# Reshaping a minibinder against a putative thioesterase

The target was a protein with a putative thioesterase domain, from the bacterial family Xanthomonadaceae. The sequence used may cover only one domain.

Target sequence: MQPLPMTLPCTLASALHSLQQQFVAMPPVLSMGIAVDGLHDGALRLRAPLQANVNDKANAFGGSLASLMILAGWGWLTLQLQLAGHDADVYVADSQLRYVAPVYEELVADAAPSAAGNWEVFLATFRQRGKARIDMRAQVALESGAAAATLSGRFVAFPKR

Starting binder, 63 residues: MEKRFTLKEYFAFLDKVNDDDDPTSISPEYKNENGETVQAIPTAELDENGEIKYIVVDFIILR

In silico complex, binder last:
Amino acid sequence: MQPLPMTLPCTLASALHSLQQQFVAMPPVLSMGIAVDGLHDGALRLRAPLQANVNDKANAFGGSLASLMILAGWGWLTLQLQLAGHDADVYVADSQLRYVAPVYEELVADAAPSAAGNWEVFLATFRQRGKARIDMRAQVALESGAAAATLSGRFVAFPKR
Amino acid sequence: MEKRFTLKEYFAFLDKVNDDDDPTSISPEYKNENGETVQAIPTAELDENGEIKYIVVDFIILR
Repeated sequence: MQPLPMTLPCTLASALHSLQQQFVAMPPVLSMGIAVDGLHDGALRLRAPLQANVNDKANAFGGSLASLMILAGWGWLTLQLQLAGHDADVYVADSQLRYVAPVYEELVADAAPSAAGNWEVFLATFRQRGKARIDMRAQVALESGAAAATLSGRFVAFPKR
Repeated sequence: MEKRFTLKEYFAFLDKVNDDDDPTSISPEYKNENGETVQAIPTAELDENGEIKYIVVDFIILR
């Protein structure tokens, strides 16, 4: 009796698990308590507890809001590249951040390409030129649906090595 | 204004407008031949198989 193949293709579930493990492996990110929630309407959702990210006013530390949004954008791109068969180094090149309202609840960030960003063009460019740039948007939304913080930024990817 | 590029034409365009000192792909902003700051917004036009048929670039003059 021959054993079944041990190799499986990269799945969304395995890619999300890998992403969670990458956050756990970065000490400052680990301290934020980030949980990868998954994809929601094409956006990557990250959650973090308020208690691990509280400021001196009992609401969310602004640095945690910024980091969570950047990590959501970083994570979205890392996840999509992995699903497309690429192990890449992803960096934020620049970003613009806006704080709109204090957060007194769980931090929930969503990120996806902005209107100026296109995944198919990015992937074709990455494969052709060995590097690519994509405009991303992210926000921290309150349970009410209102944005408490927003981010727009350019993320870049290079093949590993 | 919009322009439809094949993949080959799009990458030739990127070679023309890219700064040699910037290793990333096209900047969202560049200077055109008239000295105007332009934002190039690419989207993919896909065929029935989900592969890129054309890259459609919307060129927006910034003020």

The target's site included a helix carrying E120, V121, T125, Q128 and R129, with A116 and N118 in the preceding loop. Beyond the helix, K131 led into a strand running through A132, R133, I134 and D135, with R154 on another strand.

The starting binder laid Y10, P42 and I55 against the target's V121 and formed salt bridges from D15 to R129 and from D22 to R133. Each round made one or more changes to the running best. All structures and binding effects here are a prediction model's presumably reasonable guesses, and none was measured.

## Round 1: A44I

A44I, in the binder's third strand, was predicted to impair binding. Alanine had only grazed the target's N118, E120 and V121, and with isoleucine the binder could not be placed reliably. There may have been too little room for a branched side chain. Alanine stayed.

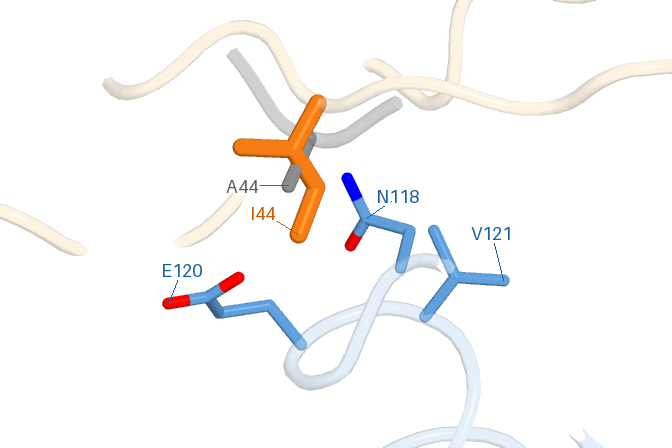
A44I beside target N118, E120 and V121, with the old side chain gray, the new one orange and target residues blue. Only one of the repeated predictions is pictured each time, with dashes for its possible hydrogen bonds; a bond that most other predictions lack is treated as absent in the text.

## Round 2: T24H

The loop change T24H was predicted to improve binding. Threonine had brushed the target's K131 and R133. Histidine hydrogen-bonded to K131 and lay against K131 and A132, while its backbone bonded to that of R133, probably fastening the loop to the target strand. Binder residues L7 and I26 also gained contacts. This became the running best.

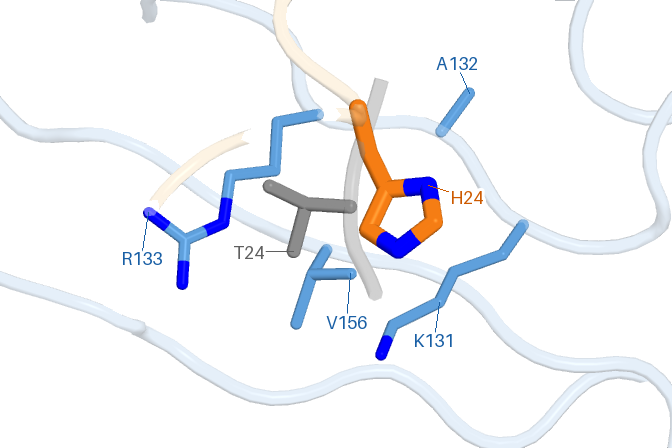
T24H with target K131, A132, R133 and V156.

## Round 3: L46F

With L46F in its third strand, the binder was predicted to bind better. Both side chains rested on the target's E120, though an aromatic ring offers a broader surface. Elsewhere, binder D22 gained packing against target R154, while L7, F11 and A44 lost contacts, so the contacts do not clearly explain the gain. F46 was carried forward.

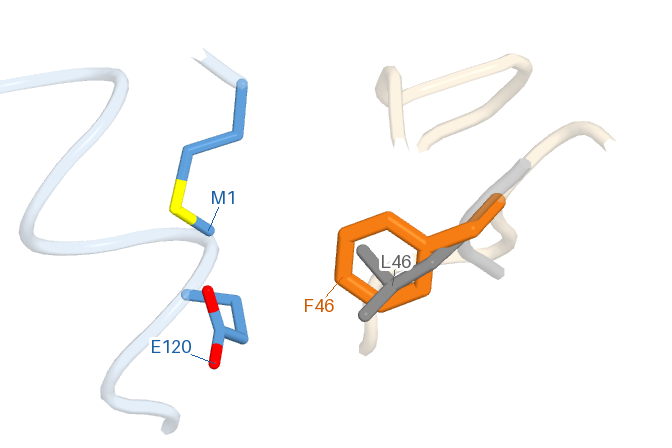
L46F with target M1 and E120.

## Round 4: N18Q, I26T and Q39R

The loop changes N18Q and I26T, with Q39R in the third strand, were expected to enhance affinity. R39 turned a glancing contact with the target's D135 into a salt bridge. T26 gave up much of isoleucine's broad packing but still met target T125 and hydrogen-bonded to the backbone of R133. Position 18 had no lasting contact before or after.

The backbones of binder F11 and P23 also gained hydrogen bonds, to R129 and R133 respectively. Polar pairing may suit this charged surface, but no single change can be credited. All three entered the running best.

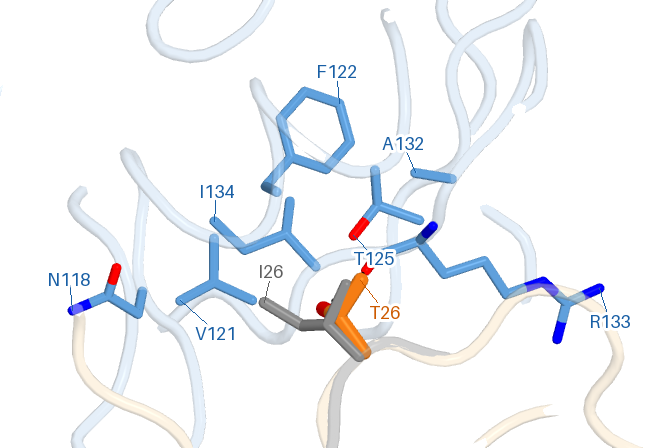
I26T with nearby target residues, including V121, T125, R133 and I134.

## Round 5: F46I

F46I underperformed the running best by a wide margin in silico. Isoleucine hardly reached the target's E120, where the ring had rested, and binder P23 lost its hydrogen bond to R133. The shorter side chain probably could not span the gap. Phenylalanine was retained.

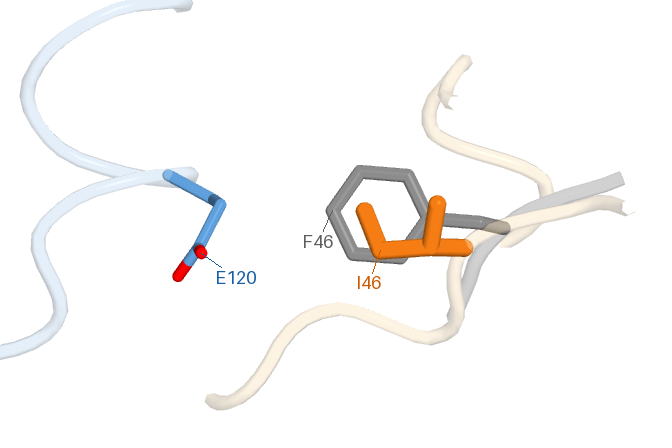
F46I beside target E120.

## Round 6: I55L

I55L, in the fourth strand, was expected to hurt badly. Isoleucine had sat against the target's V121, whereas the leucine variant had no dependable placement. The two are isomers, which suggests that branching mattered here, for the contact or for the binder's own strand. The change was dropped.

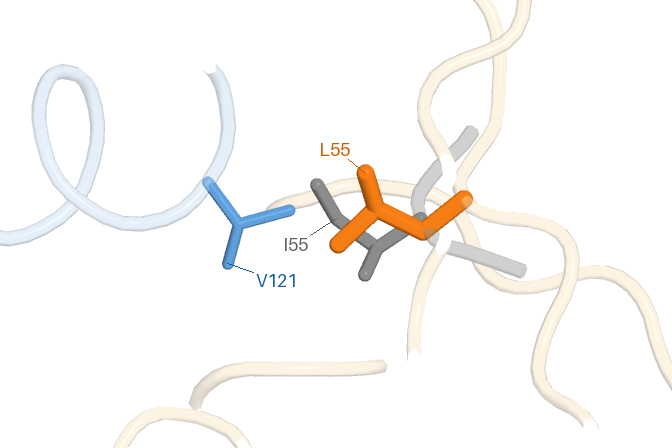
I55L beside target V121.

## Round 7: P23D, H24D and T26G

A binder with the loop changes P23D, H24D and T26G was predicted to bind far worse. D23 traded proline's contacts with target R133 for a salt bridge to K131. D24 still touched K131 but lost A132 and the backbone bond to R133. G26 bonded to the R133 backbone but no longer met T125.

Binder D22 also lost its hold on R154. Removing proline and adding glycine may have loosened the loop, though the effects cannot be separated. None was kept.

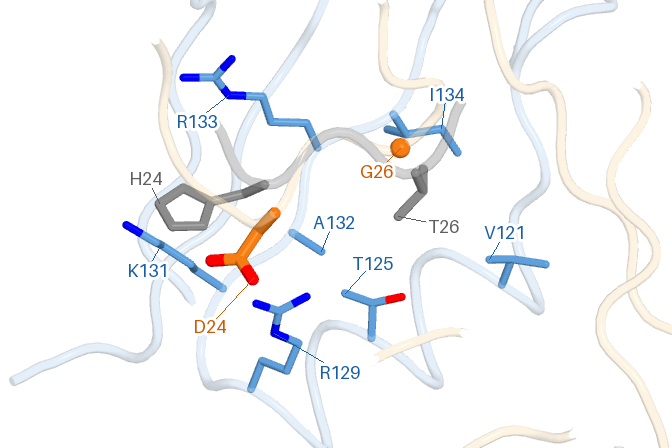
H24D and T26G with target residues including T125, K131, A132 and R133.

## Round 8: D21W, H24D and S25Q

Together, D21W, H24D and S25Q in the same loop were expected to reduce affinity sharply. W21 gained a hydrogen bond from its backbone to target R133, and Q25, like serine, only skimmed the surface. D24 kept the K131 packing and R133 backbone bond and added a salt bridge to R129, but lost A132.

Binder D22 also stopped packing against R154. These mixed gains and losses do not readily explain so large a drop. The running best stood.

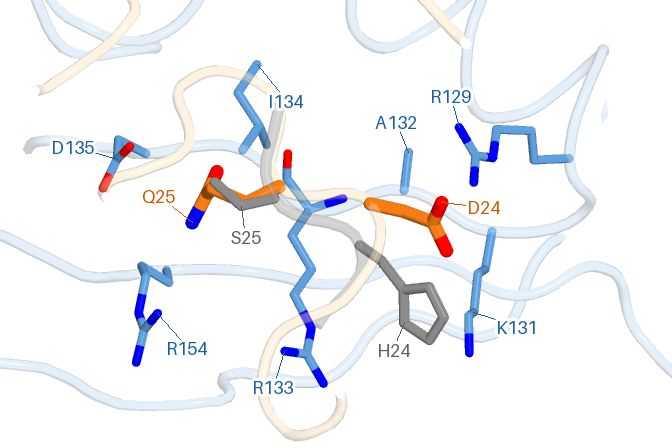
H24D and S25Q with target residues including R129, K131, A132 and R133.

## Round 9: S27K

The loop change S27K was predicted to impair binding severely. Serine had nestled against the target's A116, hydrogen-bonding to its backbone and to D135. Lysine did none of this and only brushed R133 and R154. The binder shifted, gaining contacts on the target helix while its D22 lost the salt bridge to R133. Lysine was probably too long for serine's niche, and S27 remained.

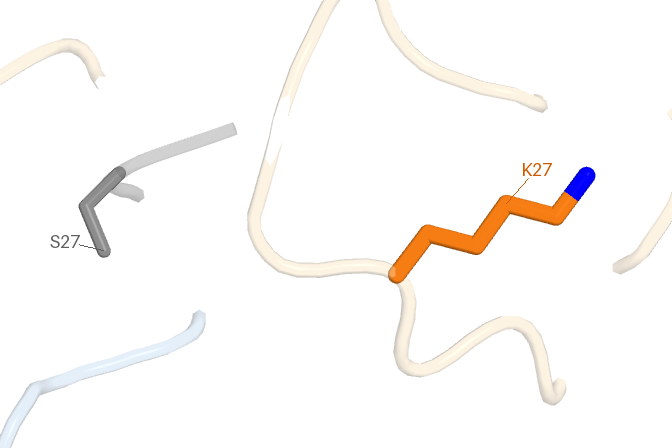
S27K, with the old binder laid onto the new pose and no target residue close enough to draw.

## Round 10: I41T

I41T, in the third strand, greatly underperformed in silico. Isoleucine had covered the target's A116, and with threonine no convincing bound arrangement emerged. A smaller, polar side chain is plausibly a poor partner for alanine's methyl group. I41 stayed.

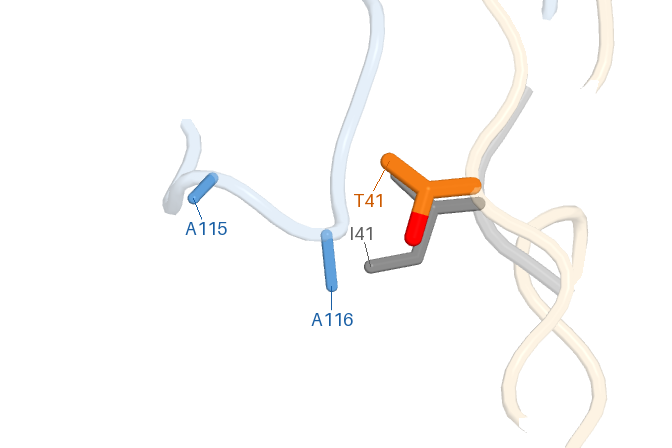
I41T beside target A115 and A116.

## Round 11: P23M

P23M was expected to hurt considerably. Proline had pressed against the target's R133 and hydrogen-bonded to it through the backbone, while methionine made only slight contact. Binder T26 gained packing on V121, but D22 lost packing on R154. Proline's rigid ring may have held the loop in shape, and it was retained.

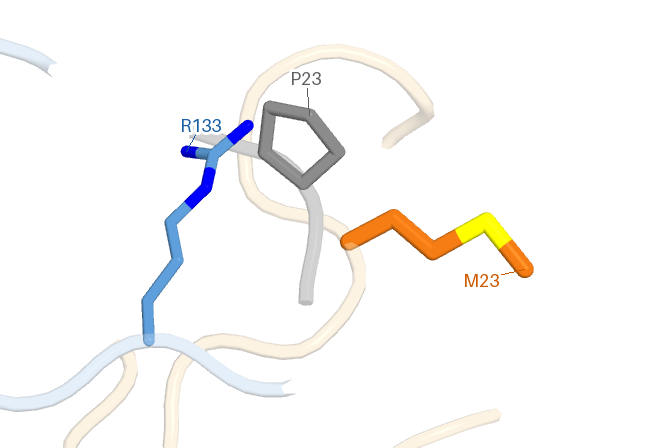
P23M beside target R133.

## Round 12: D22W, T26L and R39L

With D22W, T26L and R39L, the design was predicted to bind much worse. W22 found the target's hydrophobic V156 and F158 but gave up salt bridges to R133 and R154. L26 kept T125 without the hydrogen bond to R133, and L39 lost the D135 salt bridge. Binder P23 and H24 lost contacts too. Hydrophobic packing apparently could not replace this polar network, and all three changes were discarded.

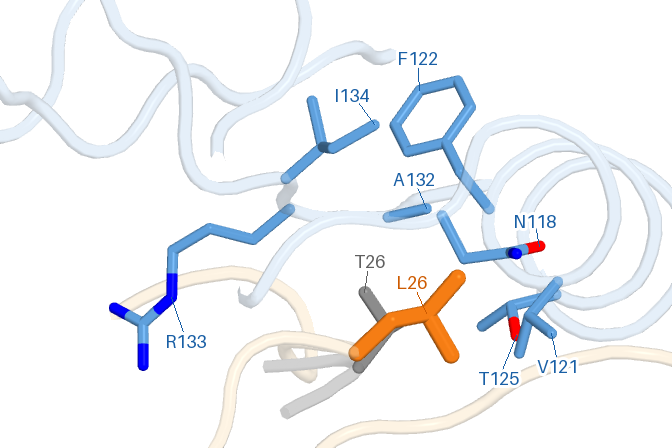
T26L with target residues including V121, T125 and R133.

## Round 13: F11E, R39G and I41P

F11E in the first helix, with R39G and I41P, was expected to reduce affinity greatly. Binder F11 had lain across the target's T125, Q128 and R129, R39 had paired with D135, and I41 had covered A116. The variant could not be positioned with confidence. Losing any of those side chains could have contributed, and glycine and proline also tend to disrupt strands. Nothing was carried forward.

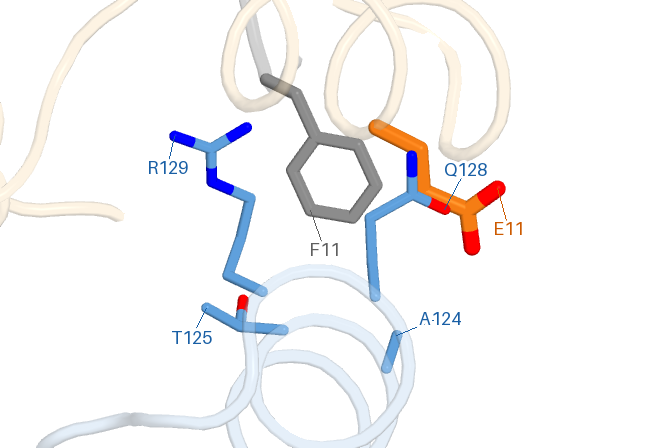
F11E with target A124, T125, Q128 and R129.

## Round 14: S27R

S27R fell well short, underperforming the running best heavily in silico. Arginine could in principle pair with the target's D135, yet no trustworthy placement emerged. As with lysine, a long, positive side chain seemed unable to replace serine's compact hydrogen bonding to A116 and D135. Serine stayed.

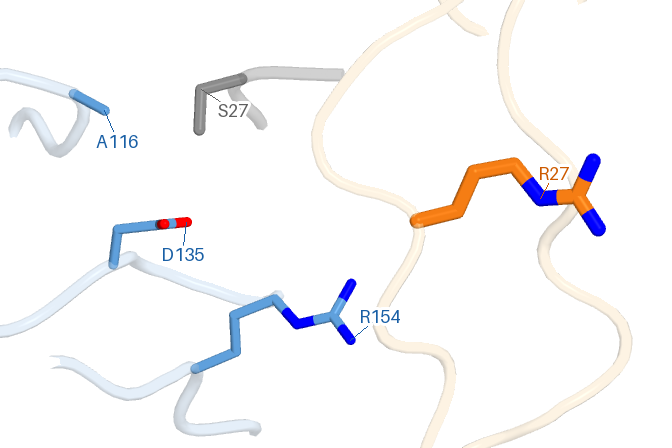
S27R, with the variant laid onto the earlier design's pose, near target A116, D135 and R154.

## Round 15: T43H

T43H, in the third strand, was predicted to leave binding about the same. Both residues only grazed the target's N118 and V121, suggesting a position at the fringe of the interface. The running best kept threonine.

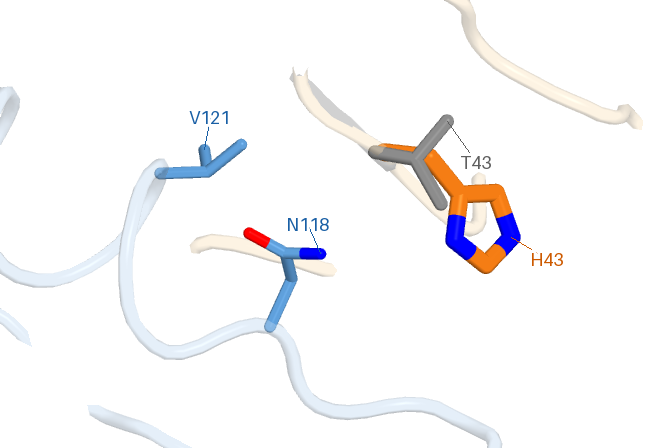
T43H near target N118 and V121.

## Round 16: A44V

A44V was predicted to impair binding substantially. Valine settled against the target's E120, which alanine had merely brushed, and binder T26 gained contact with V121. These added contacts do not explain the loss, but together with A44I the result suggests a poor fit for larger, branched residues. Alanine remained.

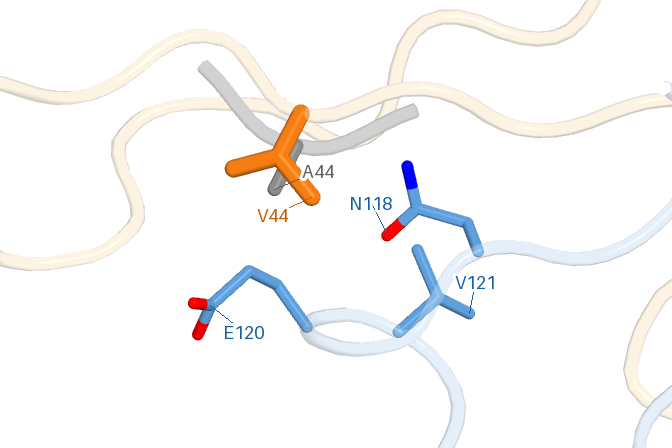
A44V with target N118, E120 and V121.

## Round 17: F46D

F46D was expected to hurt. It replaced the ring lying on the target's E120 with a negative charge close to that glutamate. Repulsion may have contributed, but neutral isoleucine had fared worse still, so losing the ring probably mattered as well. F46 was kept.

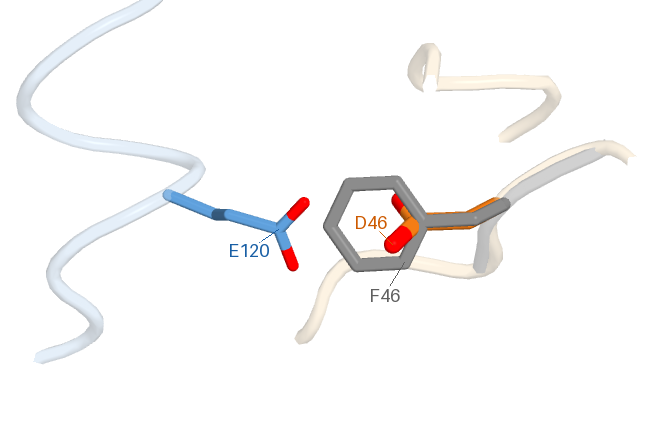
F46D beside target E120.

## What this target wants from a binder

The best design overall came from round 4 and carried N18Q, T24H, I26T, Q39R and L46F. It was predicted to bind far better than the start, with a confidently modelled interface.

Final binder: MEKRFTLKEYFAFLDKVQDDDDPHSTSPEYKNENGETVRAIPTAEFDENGEIKYIVVDFIILR

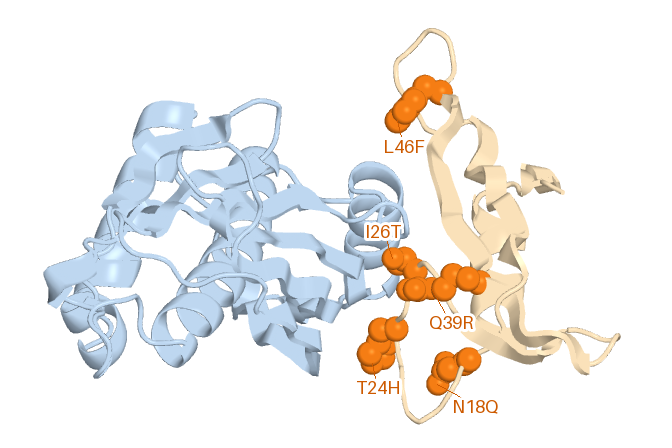
The final complex, with the target pale blue, the binder pale orange and side chains that differ from the start as orange spheres.

Along the target's helix and preceding loop, the predictions favored well-fitted aromatic and hydrophobic side chains. Binder F11 lay across T125, Q128 and R129, F46 rested on E120, I41 covered A116, and Y10, P42 and I55 gathered around V121.

Along the target's strand, they favored a binder loop with proline at 23, histidine at 24 and small hydroxyl residues at 26 and 27, hydrogen-bonding to R133, D135 and A116. Complementary charges completed the interface, with binder D15 facing R129, D22 facing R133 and R154, and R39 facing D135. Some of these, including Y10, D15 and P42, were never varied, while 11, 22, 26 and 39 changed only in combinations.

The predictions disfavored long, positive residues at 27, branched ones at 44, threonine at 41, methionine at 23, loss of the ring at 46 and even leucine at 55. They also went against combinations that put aspartate at 24 or exchanged salt bridges for hydrophobic bulk.